# Designing a nanobody against a DUF1203 domain-containing protein

A glutamate on a helix stands out at this site on a DUF1203 domain-containing protein from Gammaproteobacteria, offering an acidic side chain beside hydrophobic surface and a strand edge. The structures and changes in binding described here are all computed, and none is measured.

Target: MQAYDAVDQIPESMRICLLSLRAFTDDGMMLNADVVDGIAIEPVVTRMFADSEISYIHVHNAKQGCYSGRIDRA

Starting nanobody: QVQLVETGGGLVQAGGSLRLSCATSGFISSDDTLGWYRQAPGKERELVASIIPGRFIFYADSVKGRFTISRDNAKNTISLEMNSLKPDDTAVYYCNIRSFSGGYTENWGQGTQVTVSS

Predicted starting complex, target first:
Amino acid sequence: MQAYDAVDQIPESMRICLLSLRAFTDDGMMLNADVVDGIAIEPVVTRMFADSEISYIHVHNAKQGCYSGRIDRA
Amino acid sequence: QVQLVETGGGLVQAGGSLRLSCATSGFISSDDTLGWYRQAPGKERELVASIIPGRFIFYADSVKGRFTISRDNAKNTISLEMNSLKPDDTAVYYCNIRSFSGGYTENWGQGTQVTVSS
């Protein structure tokens, strides 16, 4: 039987997720924000960080609005 | 097609450490997005850590300060160093490469189980 296993669940997990990005200065002022498909996050992150005043980006799952993580300059 | 194989998973007590490795069959470009995801039973897969082109690094809040993602271009490996492990870190961990050179592609490993006992 071709029942689902953990591998078959991966395609749903890789589906397009809407992400809220909020870009902040060192002292916590939000200067930019966007909602993006998770597949297309890289060009948006690059565009936001092209502004040298942006220090970090908070990433949230747009559906729940929960804070998920943070992108920093390395 | 790049093939990815995760190793380093296992059973560990809370507070312990593990180092996951992801061997790749091909060259890792500086333009690739490298990531570690995890999926616990009954939950959606979540991004844990990622190296994004342009020297940007993502960490989920649940792991920041405890996990470190790194790459070794000479060995074509992606690593996740996991410290201060908690039972909530129990999941299957997957490595992932997203490439935009010549169009979007995405490759996944088959995963490695990490189990953290209390």
């Amino acid at each position: 039987m071709q029942a689902y296993d953990a591998v078959d669940q991966i395609p749903e997990s890789m589906r397009i997720c809407l992400l809220s990005l909020r870009a902040f200065t060192d002292d916590g002022m939000m200067l930019n924000a966007d909602v993006v498909d998770g597949i297309a996050i890289e060009p948006v992150v690059t565009r936001m960080f092209a502004d040298s005043e942006i220090s970090y980006i908070h990433v949230h799952n747009a559906k729940q609005g929960c804070y998920s993580g943070r992108i920093d300059r390395a | 097609q790049v093939q990815l194989v995760e190793t380093g998973g296992g059973l560990v007590q809370a507070g312990g450490s593990l180092r996951l490795s992801c061997a790749t069959s091909g060259f890792i470009s500086s333009d690739d997005t490298l990531g570690w995801y995890r999926q616990a039973p009954g939950k959606e897969r979540e991004l844990v850590a990622s190296i994004i082109p342009g020297r940007f690094i993502f960490y989920a809040d649940s792991v920041k300060g405890r996990f470190t993602i790194s790459r070794d271009n000479a060995k074509n490996t992606i690593s996740l160093e996991m410290n201060s492990l908690k039972p909530d870190d129990t999941a299957v961990y997957y490595c992932n490469i997203r490439s935009f050179s010549g169009g979007y592609t995405e490759n996944w490993g088959q995963g490695t189980q990490v189990t953290v006992s209390s």

Numbering runs sequentially along each chain, not by an antibody scheme. Target residues are labelled as such, and all others belong to the binder.

At the start, Thr33 in CDR1 and Arg98 and Phe100 in CDR3 surround target Glu42. The CDR2 backbone pairs with the target strand, while Phe56 and Phe58 cover hydrophobic surface nearby. Each variant is made from the best design so far and compared with it.

1. Q: True or false: with Arg55Asp/Arg98Glu, the binder is predicted to bind less well than the starting design. A: True, far less well. Arg55 in CDR2 had a backbone hydrogen bond to target Ala74, and Arg98 had a salt bridge to target Glu42. The variant cannot be placed reliably. Repulsion between Glu98 and target Glu42 is plausible, but either charge reversal could contribute.

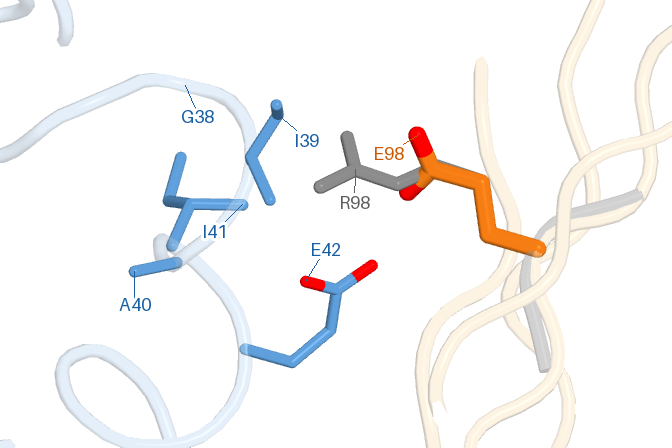
Arg98Glu is laid onto the earlier pose near target Ile39 and Glu42, with the old side chain gray, the new one orange and target residues blue. Only one of the repeated predictions is pictured each time, with dashes for its possible hydrogen bonds; the text goes by what most predictions agree on, which may be fewer bonds.

2. Q: Does Arg98Leu/Phe100Lys favour predicted binding or disfavour it? A: It disfavours it. Lys100 takes over the salt bridge to target Glu42, but Leu98 only grazes target Ile39 and cannot repeat arginine's hydrogen bonds to the backbone of target Gly38 and Ile39. Thr33 also loses its bond to target Glu42. Relocating the positive charge apparently does not replace this network.

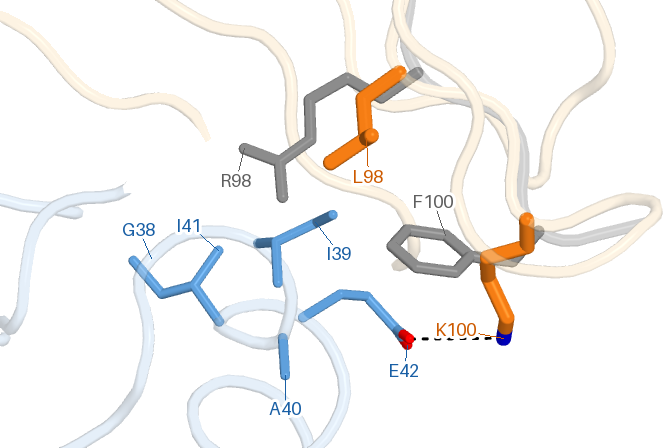
Arg98Leu/Phe100Lys is shown with target Gly38 to Glu42.

3. Q: Does Arg55Ile/Ile57Lys/Arg98His bring about stronger predicted binding? A: No, it weakens sharply. Ile57 in CDR2 had paired with the backbone of target Asp72 and rested against target Ala74, and histidine at 98 is shorter than arginine and mostly uncharged. No dependable pose emerges, so the three effects cannot be separated.

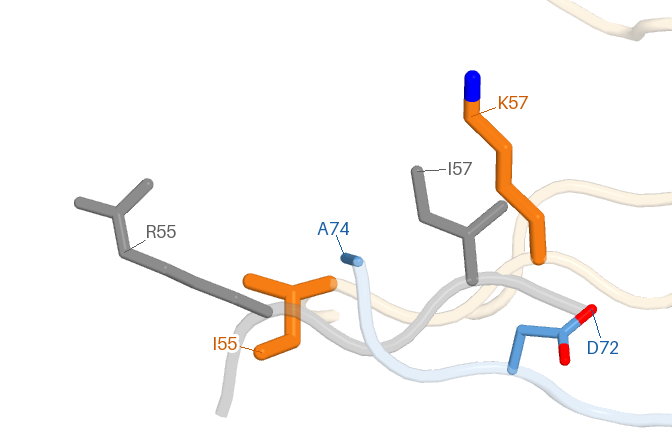
Arg55Ile and Ile57Lys are shown with target Asp72 and Ala74.

4. Q: Is the Thr33Tyr/Tyr104Trp variant a stronger binder in the model? A: No, it is a much weaker one. Thr33 had hydrogen-bonded to target Glu42, and Tyr104 in CDR3 had leaned on target Ile39. Both replacements are larger and may crowd the interface, though the pose is too uncertain to confirm this.

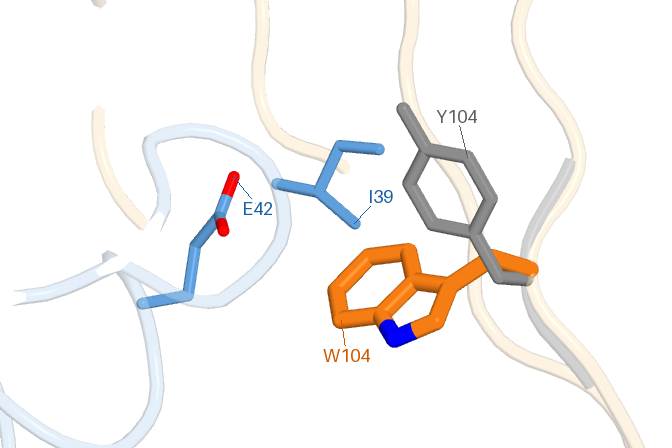
Tyr104Trp is laid onto the earlier pose near target Ile39 and Glu42.

5. Q: Predicted gain, loss or no change from Pro53Ser? A: Gain. This CDR2 residue hardly meets target Glu42 before or after, so its own contacts explain little. Elsewhere, Ile52 reaches target Glu42, Phe56 reaches target Thr46, and framework Asp61 adds a hydrogen bond to target Ser68, while Phe58 leaves target Arg70. Removing proline's rigid ring may let the loop settle. Ser53 is carried forward.

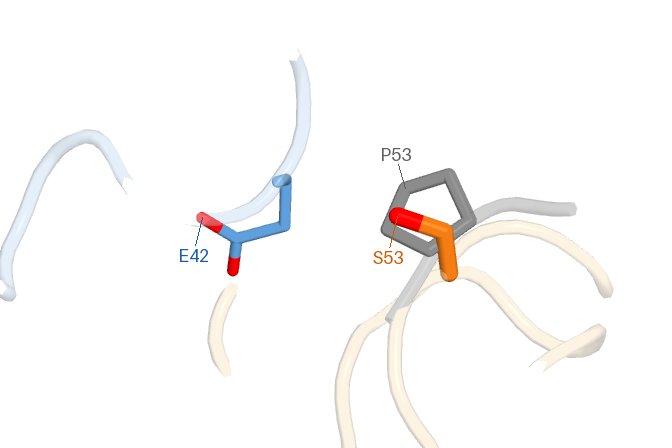
Pro53Ser is shown beside target Glu42.

6. Q: What impact does Phe56Gln/Phe100Lys have on computed binding strength? A: It falls steeply, and no clear pose remains. Phe56 had covered target Val45, Thr46, Phe49 and Arg73, and Phe100 had lain against target Glu42. Trading both rings for flexible polar side chains probably gives up too much packing.

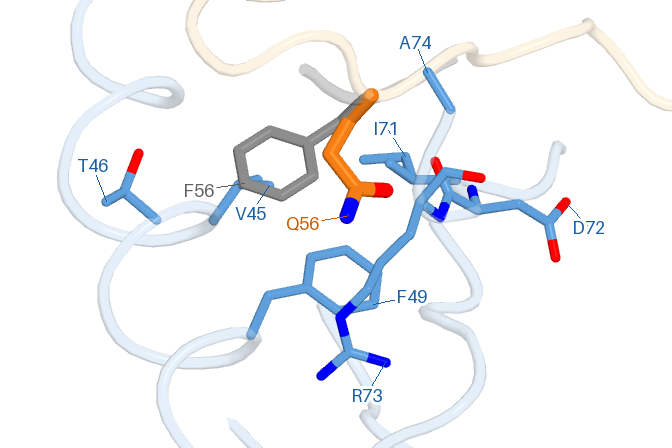
Phe56Gln is laid onto the earlier pose near target Val45, Thr46, Phe49 and Arg73.

7. Q: True or false: Thr33Tyr/Ile52Tyr/Phe56Tyr lowers predicted binding relative to the best design so far. A: True, and by a wide margin. The model finds no trustworthy placement. Ile52 had sat against target Glu42 and Ile71, and Thr33 also met target Glu42, so rings at these positions may not fit. Thr33Tyr recurs from variant 4, which makes it a suspect without isolating it.

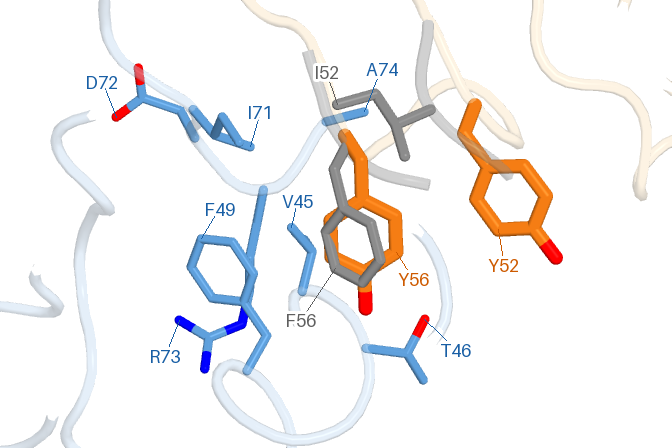
Ile52Tyr and Phe56Tyr are laid onto the earlier pose near target Val45, Phe49 and Ile71.

8. Q: Is Arg55Trp/Phe58Tyr expected to favour binding or disfavour it? A: It strongly disfavours it, leaving the pose unresolved. In the best design so far, Arg55 hydrogen-bonds to target Thr46, and Phe58 lies on target Val59, Gly69 and Ile71. Tryptophan may disrupt the former contact, or the added hydroxyl may suit the latter, nonpolar surface poorly.

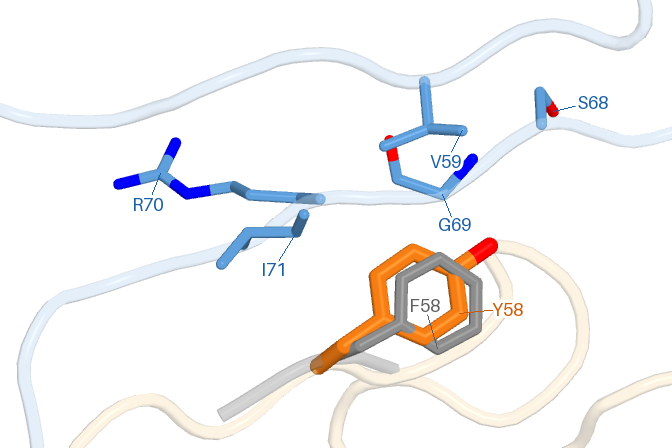
Phe58Tyr is laid onto the earlier pose near target Val59, Gly69 and Ile71.

9. Q: Does Arg98Phe bring about stronger computed binding? A: No, binding is far weaker. The salt bridge to target Glu42 and the hydrogen bond to the backbone of target Ile39 vanish, and the ring finds no lasting partner. Thr33 also lets go of target Glu42. In this setting, arginine seems to hold the contacts around that glutamate together.

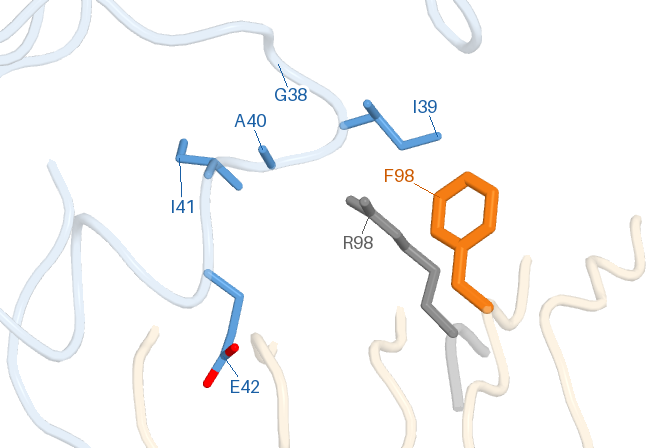
Arg98Phe is shown with target Gly38 to Glu42.

10. Q: Is the Phe56Tyr variant predicted to be a stronger binder? A: No, it binds about as well. The ring still covers target Val45, Thr46 and Phe49, though no longer target Arg73, and the hydroxyl gains no hydrogen bond to the target. This points to the other mutations as the trouble in variant 7. Phe56 stays.

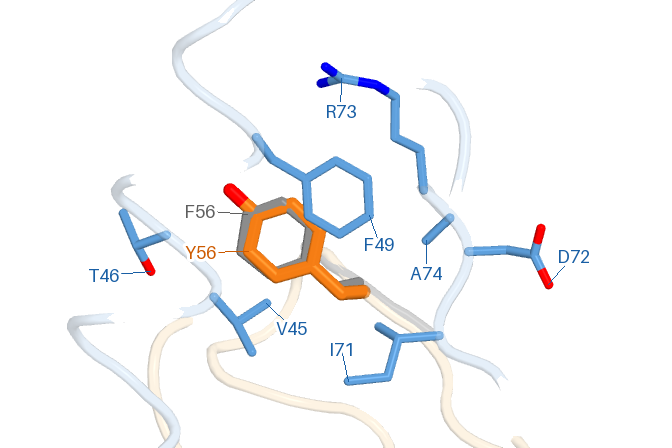
Phe56Tyr is shown with target Val45, Thr46, Phe49 and Arg73.

11. Q: Gain, loss or no change in modelled binding from Phe56Glu/Ile57Tyr/Tyr104Ile? A: A large loss, with no credible pose. Tyr104 was only brushing target Ala3, so CDR2 is the likelier source. Glu56 would bring charge to the hydrophobic patch at target Val45 and Phe49, and Tyr57 would add bulk beside target Ala74.

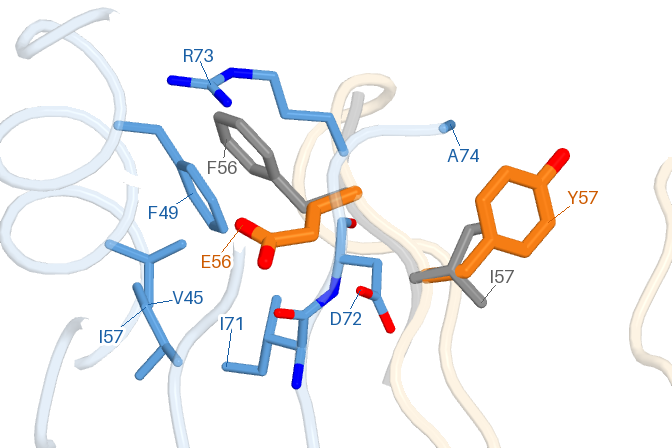
Phe56Glu and Ile57Tyr are laid onto the earlier pose near target Val45, Phe49, Asp72 and Ala74.

12. Q: How does Phe56Tyr/Phe58Leu affect predicted binding strength? A: It increases. Tyr56 keeps the contacts of Phe56, while Leu58 retains target Ile71 but gives up target Val59 and Gly69. The framework gains ground: Leu47 and Ala60 engage target Tyr67, and Asp61 rests on target Gly69. Since Phe56Tyr alone changed little, leucine probably drives the gain, perhaps by letting the framework approach. Both mutations are kept.

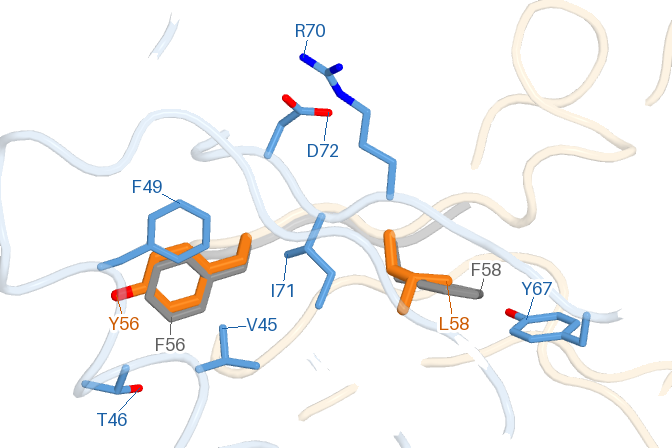
Phe56Tyr/Phe58Leu is shown with target Val45, Phe49, Tyr67 and Ile71.

13. Q: True or false: with Arg98Phe/Gly102Asp, expected binding falls short of the best design so far. A: True, far short. As in variant 9, Phe98 forfeits arginine's bonds without finding a foothold, and Thr33 loses target Glu42. Position 102 in CDR3 makes no persistent target contact as either residue, so the change at 98 is the probable cause.

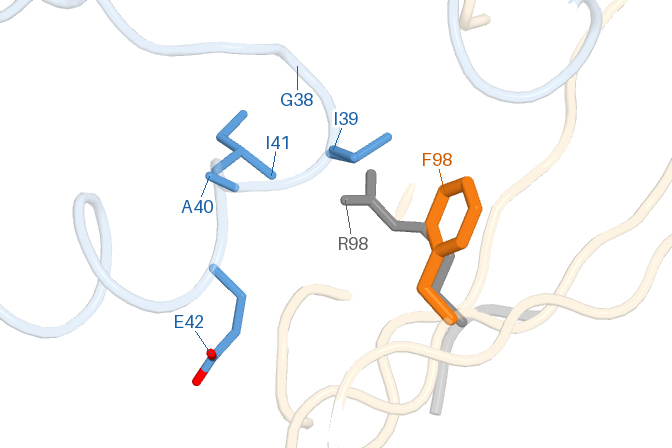
Arg98Phe is shown near target Gly38, Ile39 and Glu42.

14. Q: Does Ser53Gln/Arg98Phe/Phe100Tyr favour or disfavour binding in the model? A: It favours it. Phe98 now sits against target Arg15 and Ile39. Target Glu42 loses its salt bridge but gains a hydrogen bond from Tyr100 and packing from Gln53, and Tyr100 also reaches target Pro43. Framework Tyr37 and Leu47 pick up the target loop at Ser13 and Met14. Gln53 and Tyr100 may together free position 98 from serving the glutamate, though neither is tested alone. All three are carried forward.

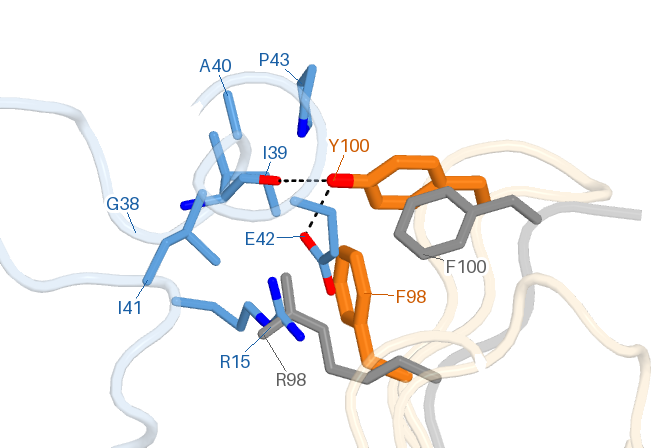
Arg98Phe and Phe100Tyr are shown with target Arg15, Ile39, Glu42 and Pro43.

15. Q: Is Gln53Ala/Phe98Glu expected to bring about stronger binding? A: No, it weakens greatly. Ala53 still touches target Glu42. Glu98 gains a salt bridge to target Arg15 and a hydrogen bond to target Ser13, but leaves target Ile39 and lies close to the like charge of target Glu42. Repulsion and lost packing may outweigh the new bonds, although Ala53 could share the cost.

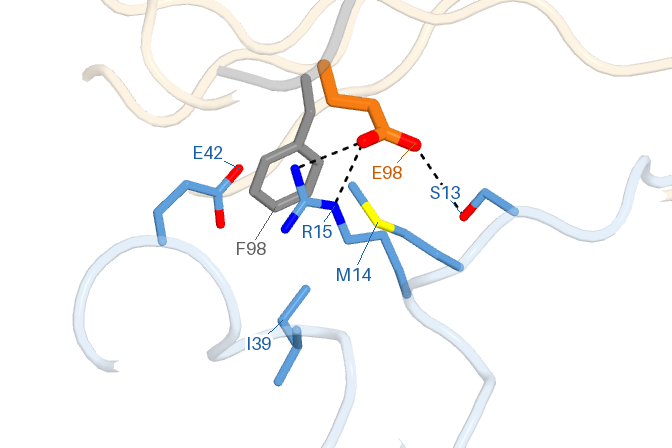
Phe98Glu is shown with target Ser13, Arg15, Ile39 and Glu42.

16. Q: Is the Tyr59Asn variant a stronger binder by prediction? A: No, it is about equal. This CDR2 position bonds to target Arg70 backbone to backbone, which asparagine does equally well. A new salt bridge between framework Arg45 and target Glu12 brings no evident benefit. Tyr59 stays.

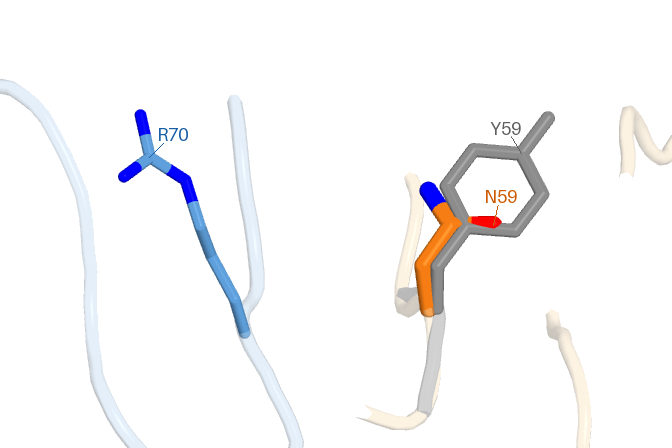
Tyr59Asn is shown beside target Arg70.

17. Q: Computed gain, loss or no change from Phe98Arg? A: A large loss. Arginine recovers its salt bridge to target Glu42 and its bond to the backbone of target Gly38. However, the ring's packing against target Arg15 and Ile39 disappears, and Tyr37 and Leu47 release the target loop at Ser13 and Met14. Alongside Gln53 and Tyr100, phenylalanine appears to support a broader interface, reversing the preference seen in variant 9.

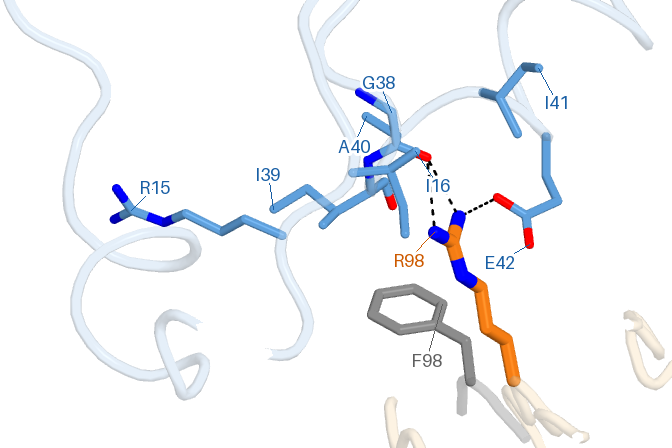
Phe98Arg is shown with target Arg15, Gly38, Ile39 and Glu42.

18. Q: What is the predicted impact of Arg55Glu/Glu106Asp on binding strength? A: It drops heavily, and the complex has no well-defined pose. Arg55 had bonded to target Thr46 and Ala74, and Glu106 in CDR3 to target Ser13. Either the charge reversal or aspartate's shorter reach could be responsible.

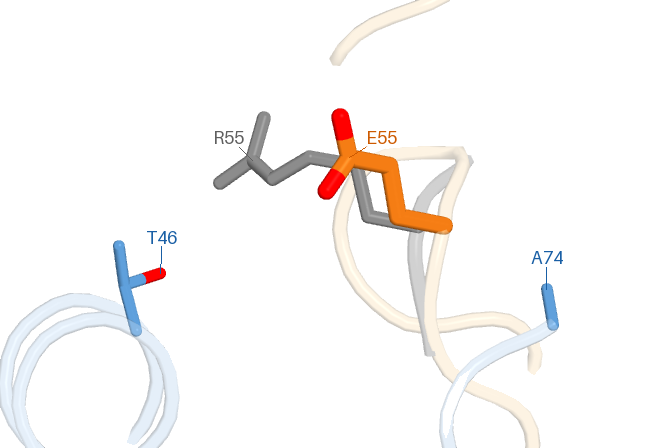
Arg55Glu is laid onto the earlier pose near target Thr46 and Ala74.

The best design overall is variant 14, which differs from the start by Pro53Gln/Phe56Tyr/Phe58Leu/Arg98Phe/Phe100Tyr. Its predicted binding is far stronger than the starting design's, and its interface is modelled with confidence.

Final nanobody: QVQLVETGGGLVQAGGSLRLSCATSGFISSDDTLGWYRQAPGKERELVASIIQGRYILYADSVKGRFTISRDNAKNTISLEMNSLKPDDTAVYYCNIFSYSGGYTENWGQGTQVTVSS

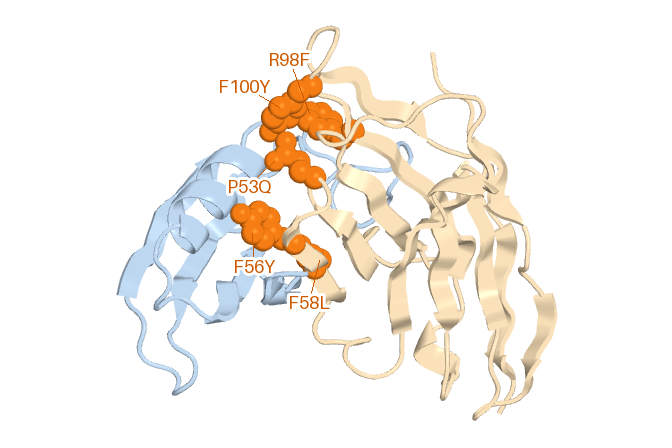
The final complex shows the target in pale blue, the binder in pale orange and the side chains that differ from the start as orange spheres.

So what does this target want? The predictions favour a CDR2 whose backbone, at 55, 57 and 59, pairs with target Ala74, Asp72 and Arg70. They favour phenylalanine or tyrosine at 56 over target Val45 and Phe49, and compact hydrophobic residues, Ile52 and Leu58, against target Ile71. The side chain at 59 appears less critical.

Around target Glu42, they favour hydrogen bonds from Thr33 and Tyr100, with Gln53 alongside. In that company, position 98 prefers phenylalanine against target Arg15 and Ile39, with framework Tyr37 and Leu47 meeting the target loop at Ser13 and Met14. Without that company, arginine does best among the residues tried at 98.

The predictions discourage glutamate at 98, glutamine or glutamate at 56, tyrosine at 33 or 52, and replacing Arg55, although each of these was tried only alongside other mutations.